# Shaping a minibinder against the LytR response regulatory domain

A lysine on one helix of the target offers a binder two kinds of chemistry: a charged tip to pair with and a hydrocarbon stem to lean against. It belongs to the response regulatory domain of sensory transduction protein LytR, from Staphylococcus saprophyticus subsp. saprophyticus.

Target sequence: RAIIVDDEPLARNELHYLLNQINHFEKIDKAENVSETLELLLYDDYDVIFLDINLMDESGLDLANKIKKMKHAPFIIFATAHDTFAVKAFELDAIDYILKPFEQQRIAQAVHKVE

Starting minibinder, 94 residues: PSPEAREVGREGLHALLLLWVAMDTGDERLIQSKIDAYAAYQVAAEAAARRMPPRDARDLRAIMGDLADLFDLIMYGTDDEIEDLGRRIFRKIR

Co-folded model of the target and the binder:
């Protein structure tokens, strides 16, 4: 089970399409901000979250830091246009850091790390 | 709860979830801004309750009571307590 968190509809839908092509997750949910993401995490358990760092006026890094502390924390894969936060992503124990635009082979690589 | 009470209640839950994230940052200005946003929500939600039919207002005020308990847990409780109450509130208002 996976969550895609991105405030940009095209990016969110593109990643959803690529993840469906890989067909590794039985359910893929989508959120566009911090509060929707936490709402989903309170409702169900997830194995992985694909998380954009910029979420309008909110920080995906701050969200990742909160998620890391949760009882049943999903694995975190950052999926973002920004290449300058890879060191912070490592410090948050993210399992991968994927740059936009998304490519199927790169997404498949990241998904293999969740297996 | 009525659809309107659930919608207004969800706004309060989201404000508190943003406060919960802000608490981890140690950024006092950000934390205060989220506390202020929740306080503004409480004023607006009470005004909305006064305009609702009595049954709907009762439902909204019950949700607001749960949200006040969640606020106290965010400020003084543990993450486990916050997750448990947040889950229960969300199940009421989804």
């Amino acid at each position: 089970r996976a969550i895609i968190v991105d405030d940009e509809p095209l990016a969110r839908n593109e990643l959803h399409y690529l993840l469906n092509q890989i067909n590794h997750f039985e359910k893929i949910d989508k959120a566009e901000n911090v509060s929707e993401t936490l709402e989903l995490l309170l409702y169900d358990d997830y194995d992985v979250i694909f998380l954009d760092i910029n979420l309008m006026d909110e920080s995906g890094l701050d969200l990742a830091n909160k998620i890391k502390k949760m009882k049943h924390a999903p694995f975190i894969i950052f999926a973002t246009a920004h290449d300058t936060f890879a060191v912070k992503a490592f410090e948050l124990d993210a399992i991968d850091y994927i740059l936009k635009p998304f490519e199927q082979q790169r997404i498949a690589q990241a998904v293999h790390k969740v297996e | 709860p009525s659809p309107e009470a659930r919608e207004v209640g969800r706004e309060g839950l989201h404000a508190l979830l943003l406060l919960w994230v802000a608490m981890d940052t140690g950024d006092e200005r950000l934390i205060q801004s989220k506390i202020d946003a929740y306080a503004a929500y409480q004023v607006a939600a009470e005004a909305a309750a006064r305009r609702m039919p009595p049954r709907d207002a009762r439902d909204l005020r019950a949700i607001m009571g749960d949200l006040a308990d969640l606020f106290d847990l965010i400020m003084y409780g543990t993450d486990d307590e916050i997750e448990d109450l947040g889950r229960r509130i969300f199940r009421k208002i989804r």

That lysine is Lys66. A neighboring target helix supplies Ser35, Leu38, Glu39, Leu42 and Tyr43, and a loop adds Met70 and Lys71. The binder meets this surface mainly with helices 1 and 4.

All structures here are models, so every effect on binding is a prediction rather than a measurement. Each design is made from, and compared with, the template, meaning the best design so far.

## The charged contacts of helices 1 and 4

D79Q/E83M removes two acids from binder helix 4. In the starting design, Asp79 forms a salt bridge with target Lys66, while Glu83 rests against target Leu42 and Met70 and hydrogen-bonds to the Lys71 backbone. Predicted affinity decreases sharply, and the template stays. The model cannot place this binder reliably. Lost polar pairing is a plausible cause, though neither mutation is tested alone.

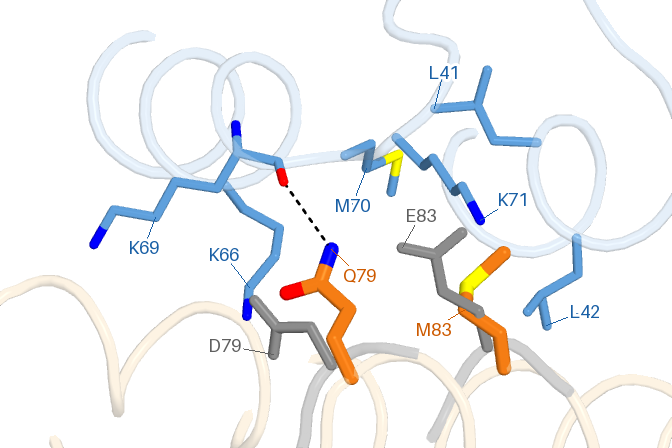
D79Q/E83M, with old side chains in gray, new ones in orange and target residues, including Leu42, Lys66, Met70 and Lys71, in blue. Here and below, any dashes link polar atoms that lie close in one sampled model; the description keeps to bonds found in a majority of the models.

H14R changes a helix 1 histidine that touches and hydrogen-bonds to target Ser35 and Glu39. The design is predicted to bind better and becomes the template. Arg14 stays against Ser35 and forms a salt bridge with Glu39, which binder Arg10 gives up. Binder Arg91 also gains a hydrogen bond to the target's Tyr43 backbone. Arginine may suit the acidic partner in this setting, but several contacts shift together.

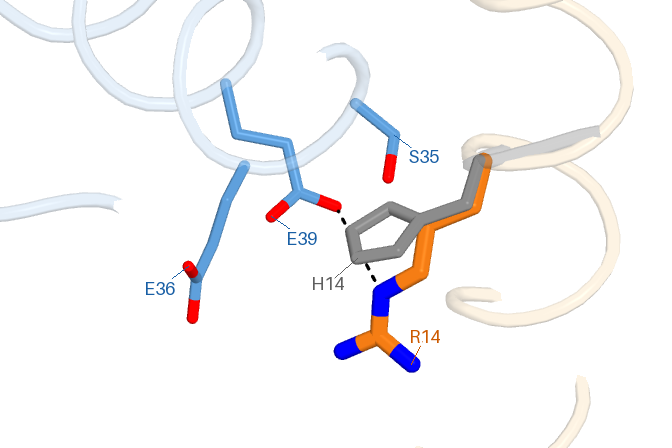
H14R beside target Ser35, Glu36 and Glu39.

R14H/D66E takes away the arginine paired with target Glu39 and lengthens binder Asp66, a helix 3 residue with no lasting target contact. It scores below the template and is set aside. His14 recovers its hydrogen bonds, Arg10 pairs with Glu39 again, and binder Glu66 stays off the interface. This looks like the previous gain reversed, although D66E may contribute.

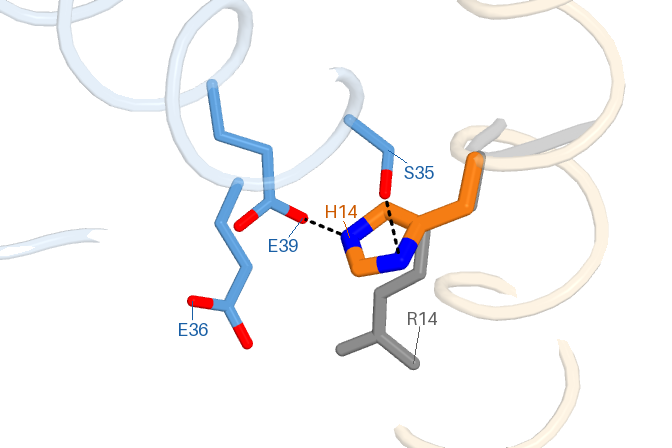
R14H with target Ser35, Glu36 and Glu39.

R14Y puts an aromatic ring in place of the same arginine, which lies against target Ser35 and pairs with Glu39. The mutation is predicted to be very harmful, so Arg14 stays. Tyr14 touches Ser35, Glu36 and Glu39 and makes hydrogen bonds, but binder Leu17 loses target Leu42, and binder Glu83 loses its bond to the Lys71 backbone. The bulky, neutral ring may satisfy its neighbors while unsettling the wider interface.

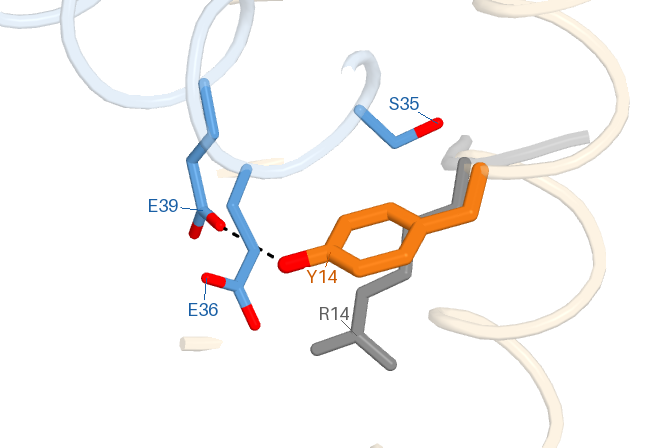
R14Y next to target Ser35, Glu36 and Glu39.

## The nonpolar face and the helices behind it

L17K places a charge on helix 1, where Leu17 nestles against target Leu38 and Leu42. The design is predicted to bind far worse and is dropped. No dependable bound arrangement emerges. Lysine would probably have to shed water to sit between those leucines, which offer its charge nothing in return.

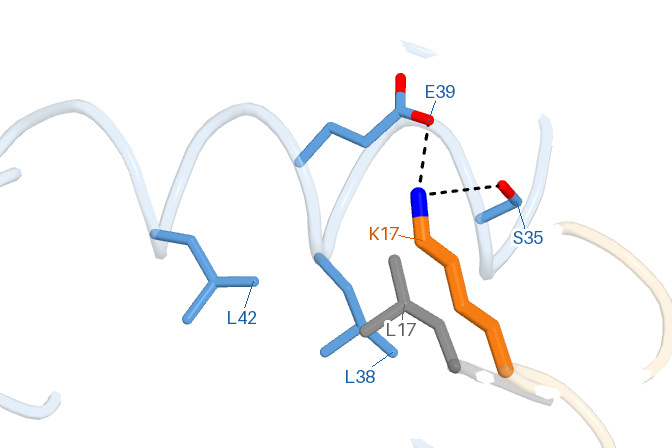
L17K among target Ser35, Leu38, Glu39 and Leu42.

L18A/E83V shortens two binder side chains. Leu18 on helix 1 covers target Val34 and Ser35, and Glu83 lies along Met70 and Lys71, bonding to the latter's backbone. This design scores far below the template, which is retained. With no trustworthy complex to inspect, the cause is uncertain, but valine's side chain cannot make the hydrogen bond that glutamate does.

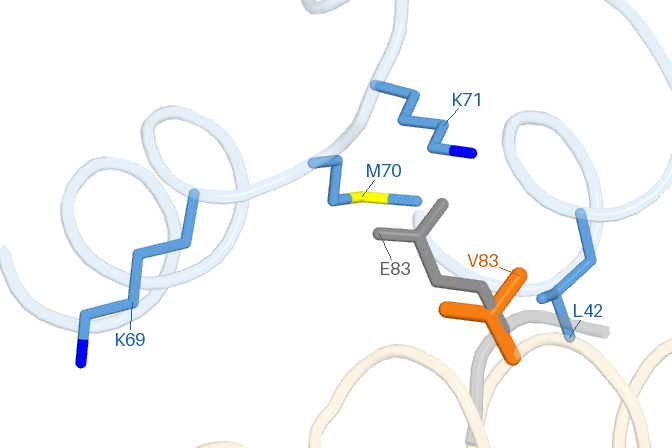
E83V near target Leu42, Lys69, Met70 and Lys71.

W20K/T25G alters helix 1 where Trp20 leans on target Lys66 and Thr25 meets Asp62. Predicted affinity decreases greatly, and neither mutation is kept. The model finds no convincing placement. Lys20 could repel Lys66, while glycine removes a side chain and tends to destabilize helices, so either or both could be responsible.

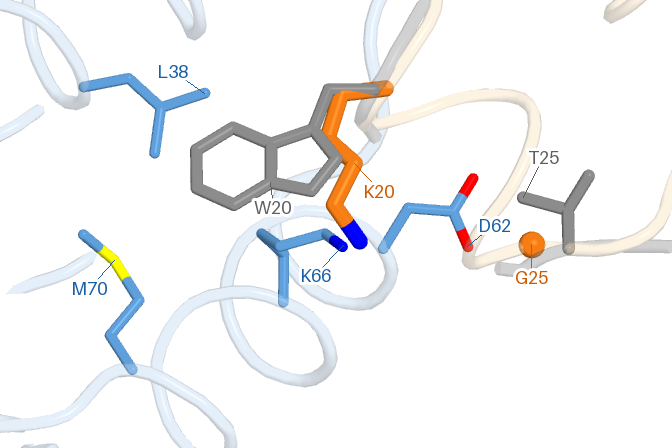
W20K/T25G laid onto the earlier design's pose, with target Leu38, Asp62, Lys66 and Met70.

A47E/D72E changes Ala47 on binder helix 2 and Asp72 on helix 3, neither in regular contact with the target. The pair is predicted to be harmless but brings no clear gain, so the template stands. Both glutamates also stay clear of the target, which probably explains the tolerance.

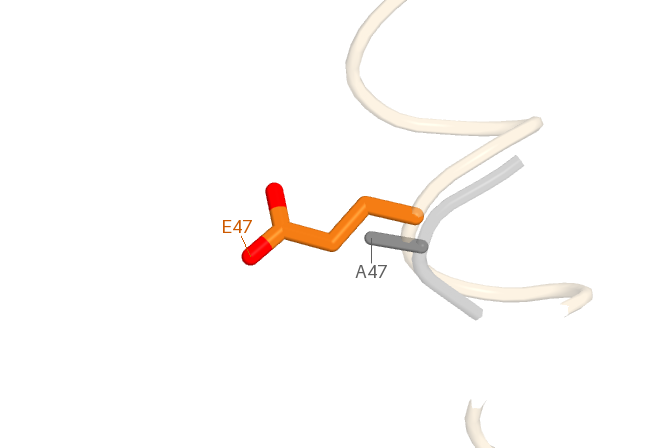
A47E, with no target residue close enough to draw.

F90V trims a helix 4 phenylalanine that lies against target Glu39 and Tyr43. Predicted affinity increases, and this becomes the template, carrying Arg14 and Val90. The valine contacts Leu42 and Tyr43. Binder Arg87 now reaches Leu42 and the Leu41 backbone, and Leu17 reaches Glu39, although Arg91 and Arg94 lose hydrogen bonds to Tyr43. A smaller side chain may let helix 4 settle more comfortably over Leu42.

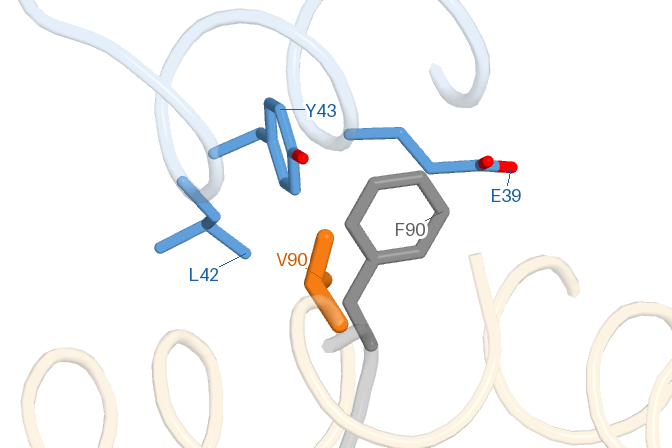
F90V facing target Glu39, Leu42 and Tyr43.

## Along helix 1, from target Lys66 to Ser35

D24K reverses the charge of binder Asp24, which forms salt bridges with target Lys66 and Lys69. The design is predicted to bind much worse and is not carried forward. Lys24 touches Lys66, bringing positive charges together, and binder Val21 loses its contact with that lysine. Trading attraction for repulsion is the likely cost.

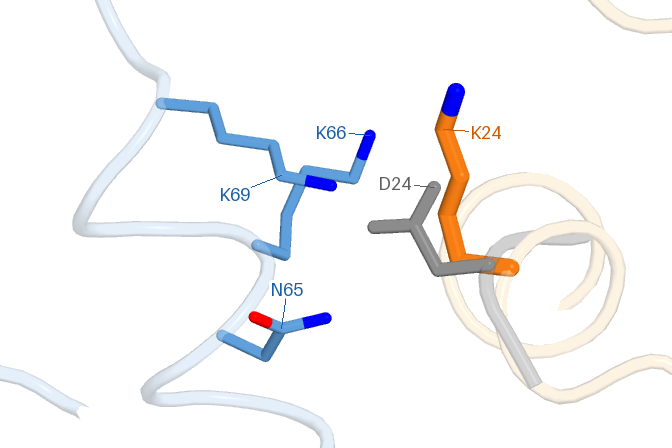
D24K opposite target Asn65, Lys66 and Lys69.

L18T/G86A replaces binder Leu18, which sits on target Val34 and Ser35, and helix 4's Gly86, which only grazes Leu42. Predicted affinity is about the same, and the template is unchanged. Thr18 makes only glancing contact with target Ser35 and Glu58, while Ala86 rests on Leu42. Both mutations may be tolerated, or a loss at one may offset a gain at the other.

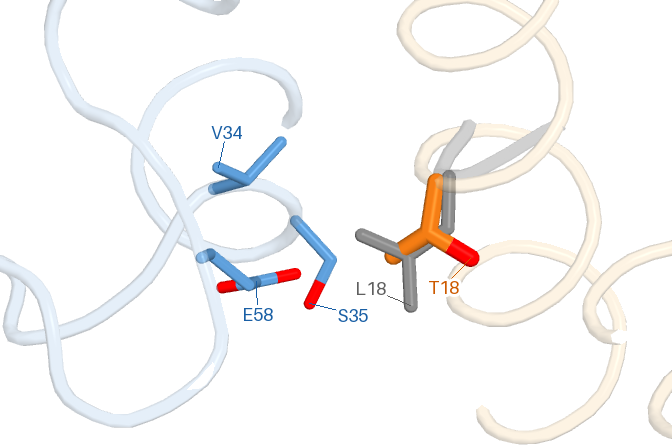
L18T near target Val34, Ser35 and Glu58.

R14H/I82V exchanges the arginine that touches target Ser35 and pairs with Glu39, and shortens Ile82, a helix 4 residue without persistent target contact. The combination is predicted to be helpful and becomes the template. His14 hydrogen-bonds to Ser35 and Glu39 and touches Glu36, binder Arg10 regains its salt bridge with Glu39, and Val82 remains off the interface.

Histidine fared less well than arginine earlier, so neither is always preferable. Val82 might adjust the binder's internal packing, or Val90 might change what suits position 14. The contacts do not settle this.

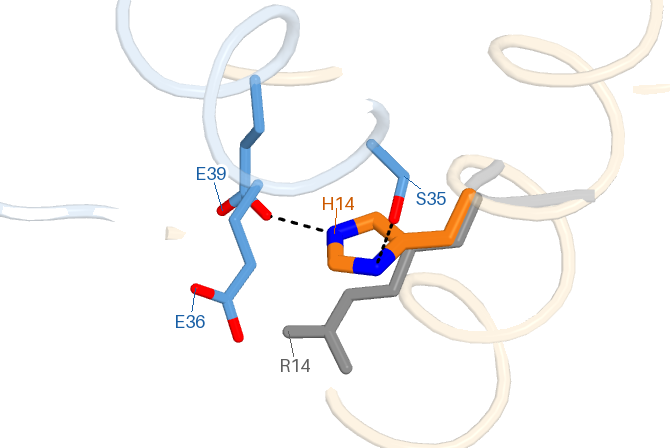
R14H alongside target Ser35, Glu36 and Glu39.

## Helix 4 and the edges of the site

R94V changes the binder's terminal residue, which lies against target Tyr43 and forms a salt bridge with Glu39. The design scores about level with the template, which keeps Arg94. Val94 touches only Glu39. A salt bridge at a chain end may be worth little, especially when Arg10 and His14 already engage the same acid.

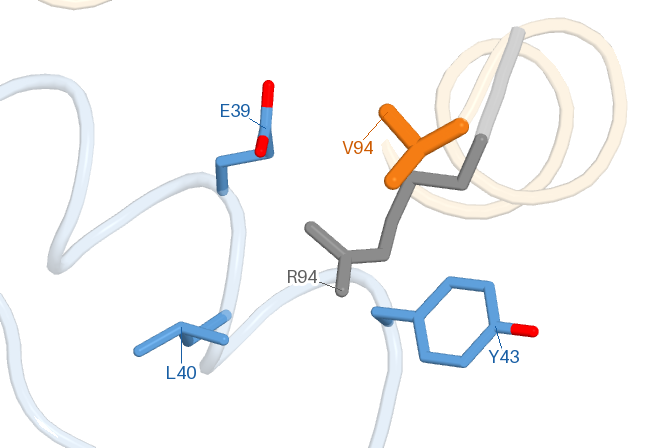
R94V by target Glu39, Leu40 and Tyr43.

D80L/E83L makes two helix 4 acids nonpolar. Asp80 touches target Lys71, and Glu83 contacts Met70 and Lys71 and hydrogen-bonds to that lysine's backbone. Predicted affinity decreases, so both acids stay. Leu83 still meets Met70 but lacks the hydrogen bond, Leu80 has no stable partner, and binder Asp84 loses its salt bridge with Lys71. This loop seems to favor acidic neighbors, though the mutations cannot be judged separately.

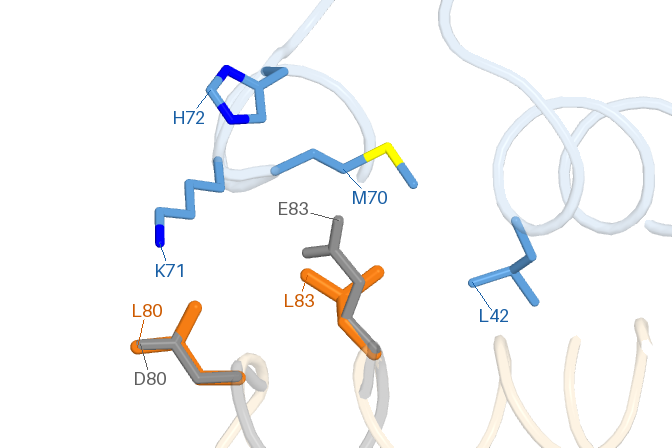
D80L/E83L with target Leu42, Met70, Lys71 and His72.

G86W installs the largest side chain where binder Gly86 just brushes target Leu42. The design scores far below the template and is discarded. Trp86 contacts Leu42, but binder Leu17 no longer does, and Val90 loses target Glu39. Since a design containing Ala86 holds level, the likely problem is size, with tryptophan crowding Leu17 away from its partner.

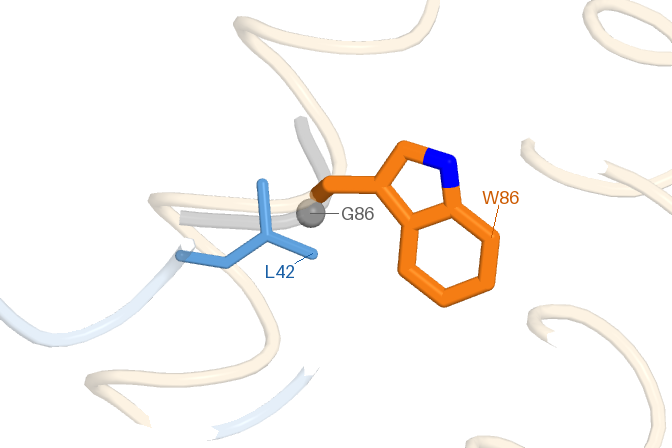
G86W beside target Leu42.

L18N puts a polar amide where binder Leu18 covers target Val34 and Ser35. It is predicted to be harmless, with no clear benefit, and the template keeps leucine. Asn18 only skims Val34, Ser35 and Glu58, while binder Leu17 picks up Ser35. Together with the Thr18 design, this suggests that close packing at position 18 is dispensable.

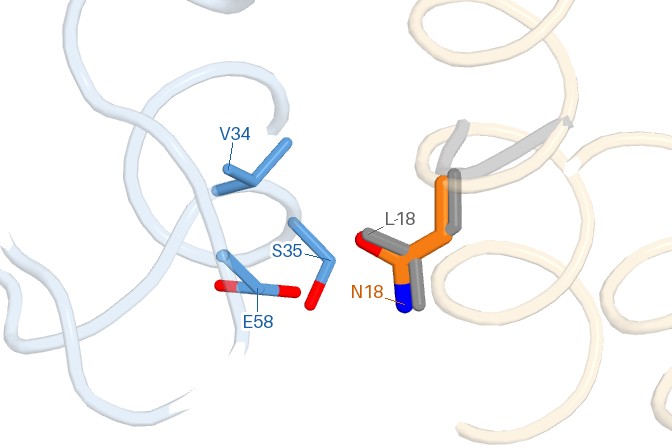
L18N near target Val34, Ser35 and Glu58.

## The whole interface

The best design of the series is I82V/F90V, with position 14 back at its starting histidine. It is predicted to bind far better than the start, and its interface is modeled with confidence.

Its sequence: PSPEAREVGREGLHALLLLWVAMDTGDERLIQSKIDAYAAYQVAAEAAARRMPPRDARDLRAIMGDLADLFDLIMYGTDDEVEDLGRRIVRKIR

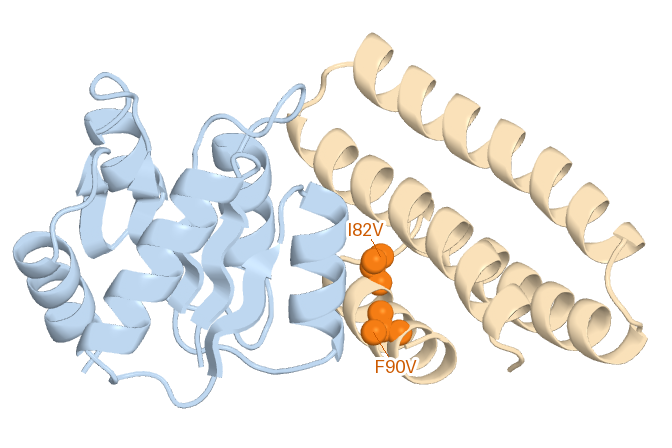
The final complex, with the target in pale blue, the binder in pale orange and the side chains that differ from the start as orange spheres.

The predictions favor a nonpolar center of modest bulk over target Leu38, Leu42 and Tyr43. On the binder, that means leucine at 17, valine rather than phenylalanine at 90, and glycine or perhaps alanine at 86. Lysine at 17 and tryptophan at 86 are choices to avoid.

Around that center, they favor complementary charge. Target Lys66 and Lys69 call for an acid at binder position 24, where lysine is strongly disfavored. Paired mutations also support keeping Trp20 and Asp79 against Lys66, and Asp80 and Glu83 at the Lys71 loop, although their separate contributions are unknown. Target Ser35 and Glu39 are best served by arginine at 14, or histidine accompanied by Arg10, depending on the rest of the binder, and poorly served by tyrosine. Positions 18 and 94 allow more freedom, while the central packing and the acids facing the target's lysines are the features to preserve.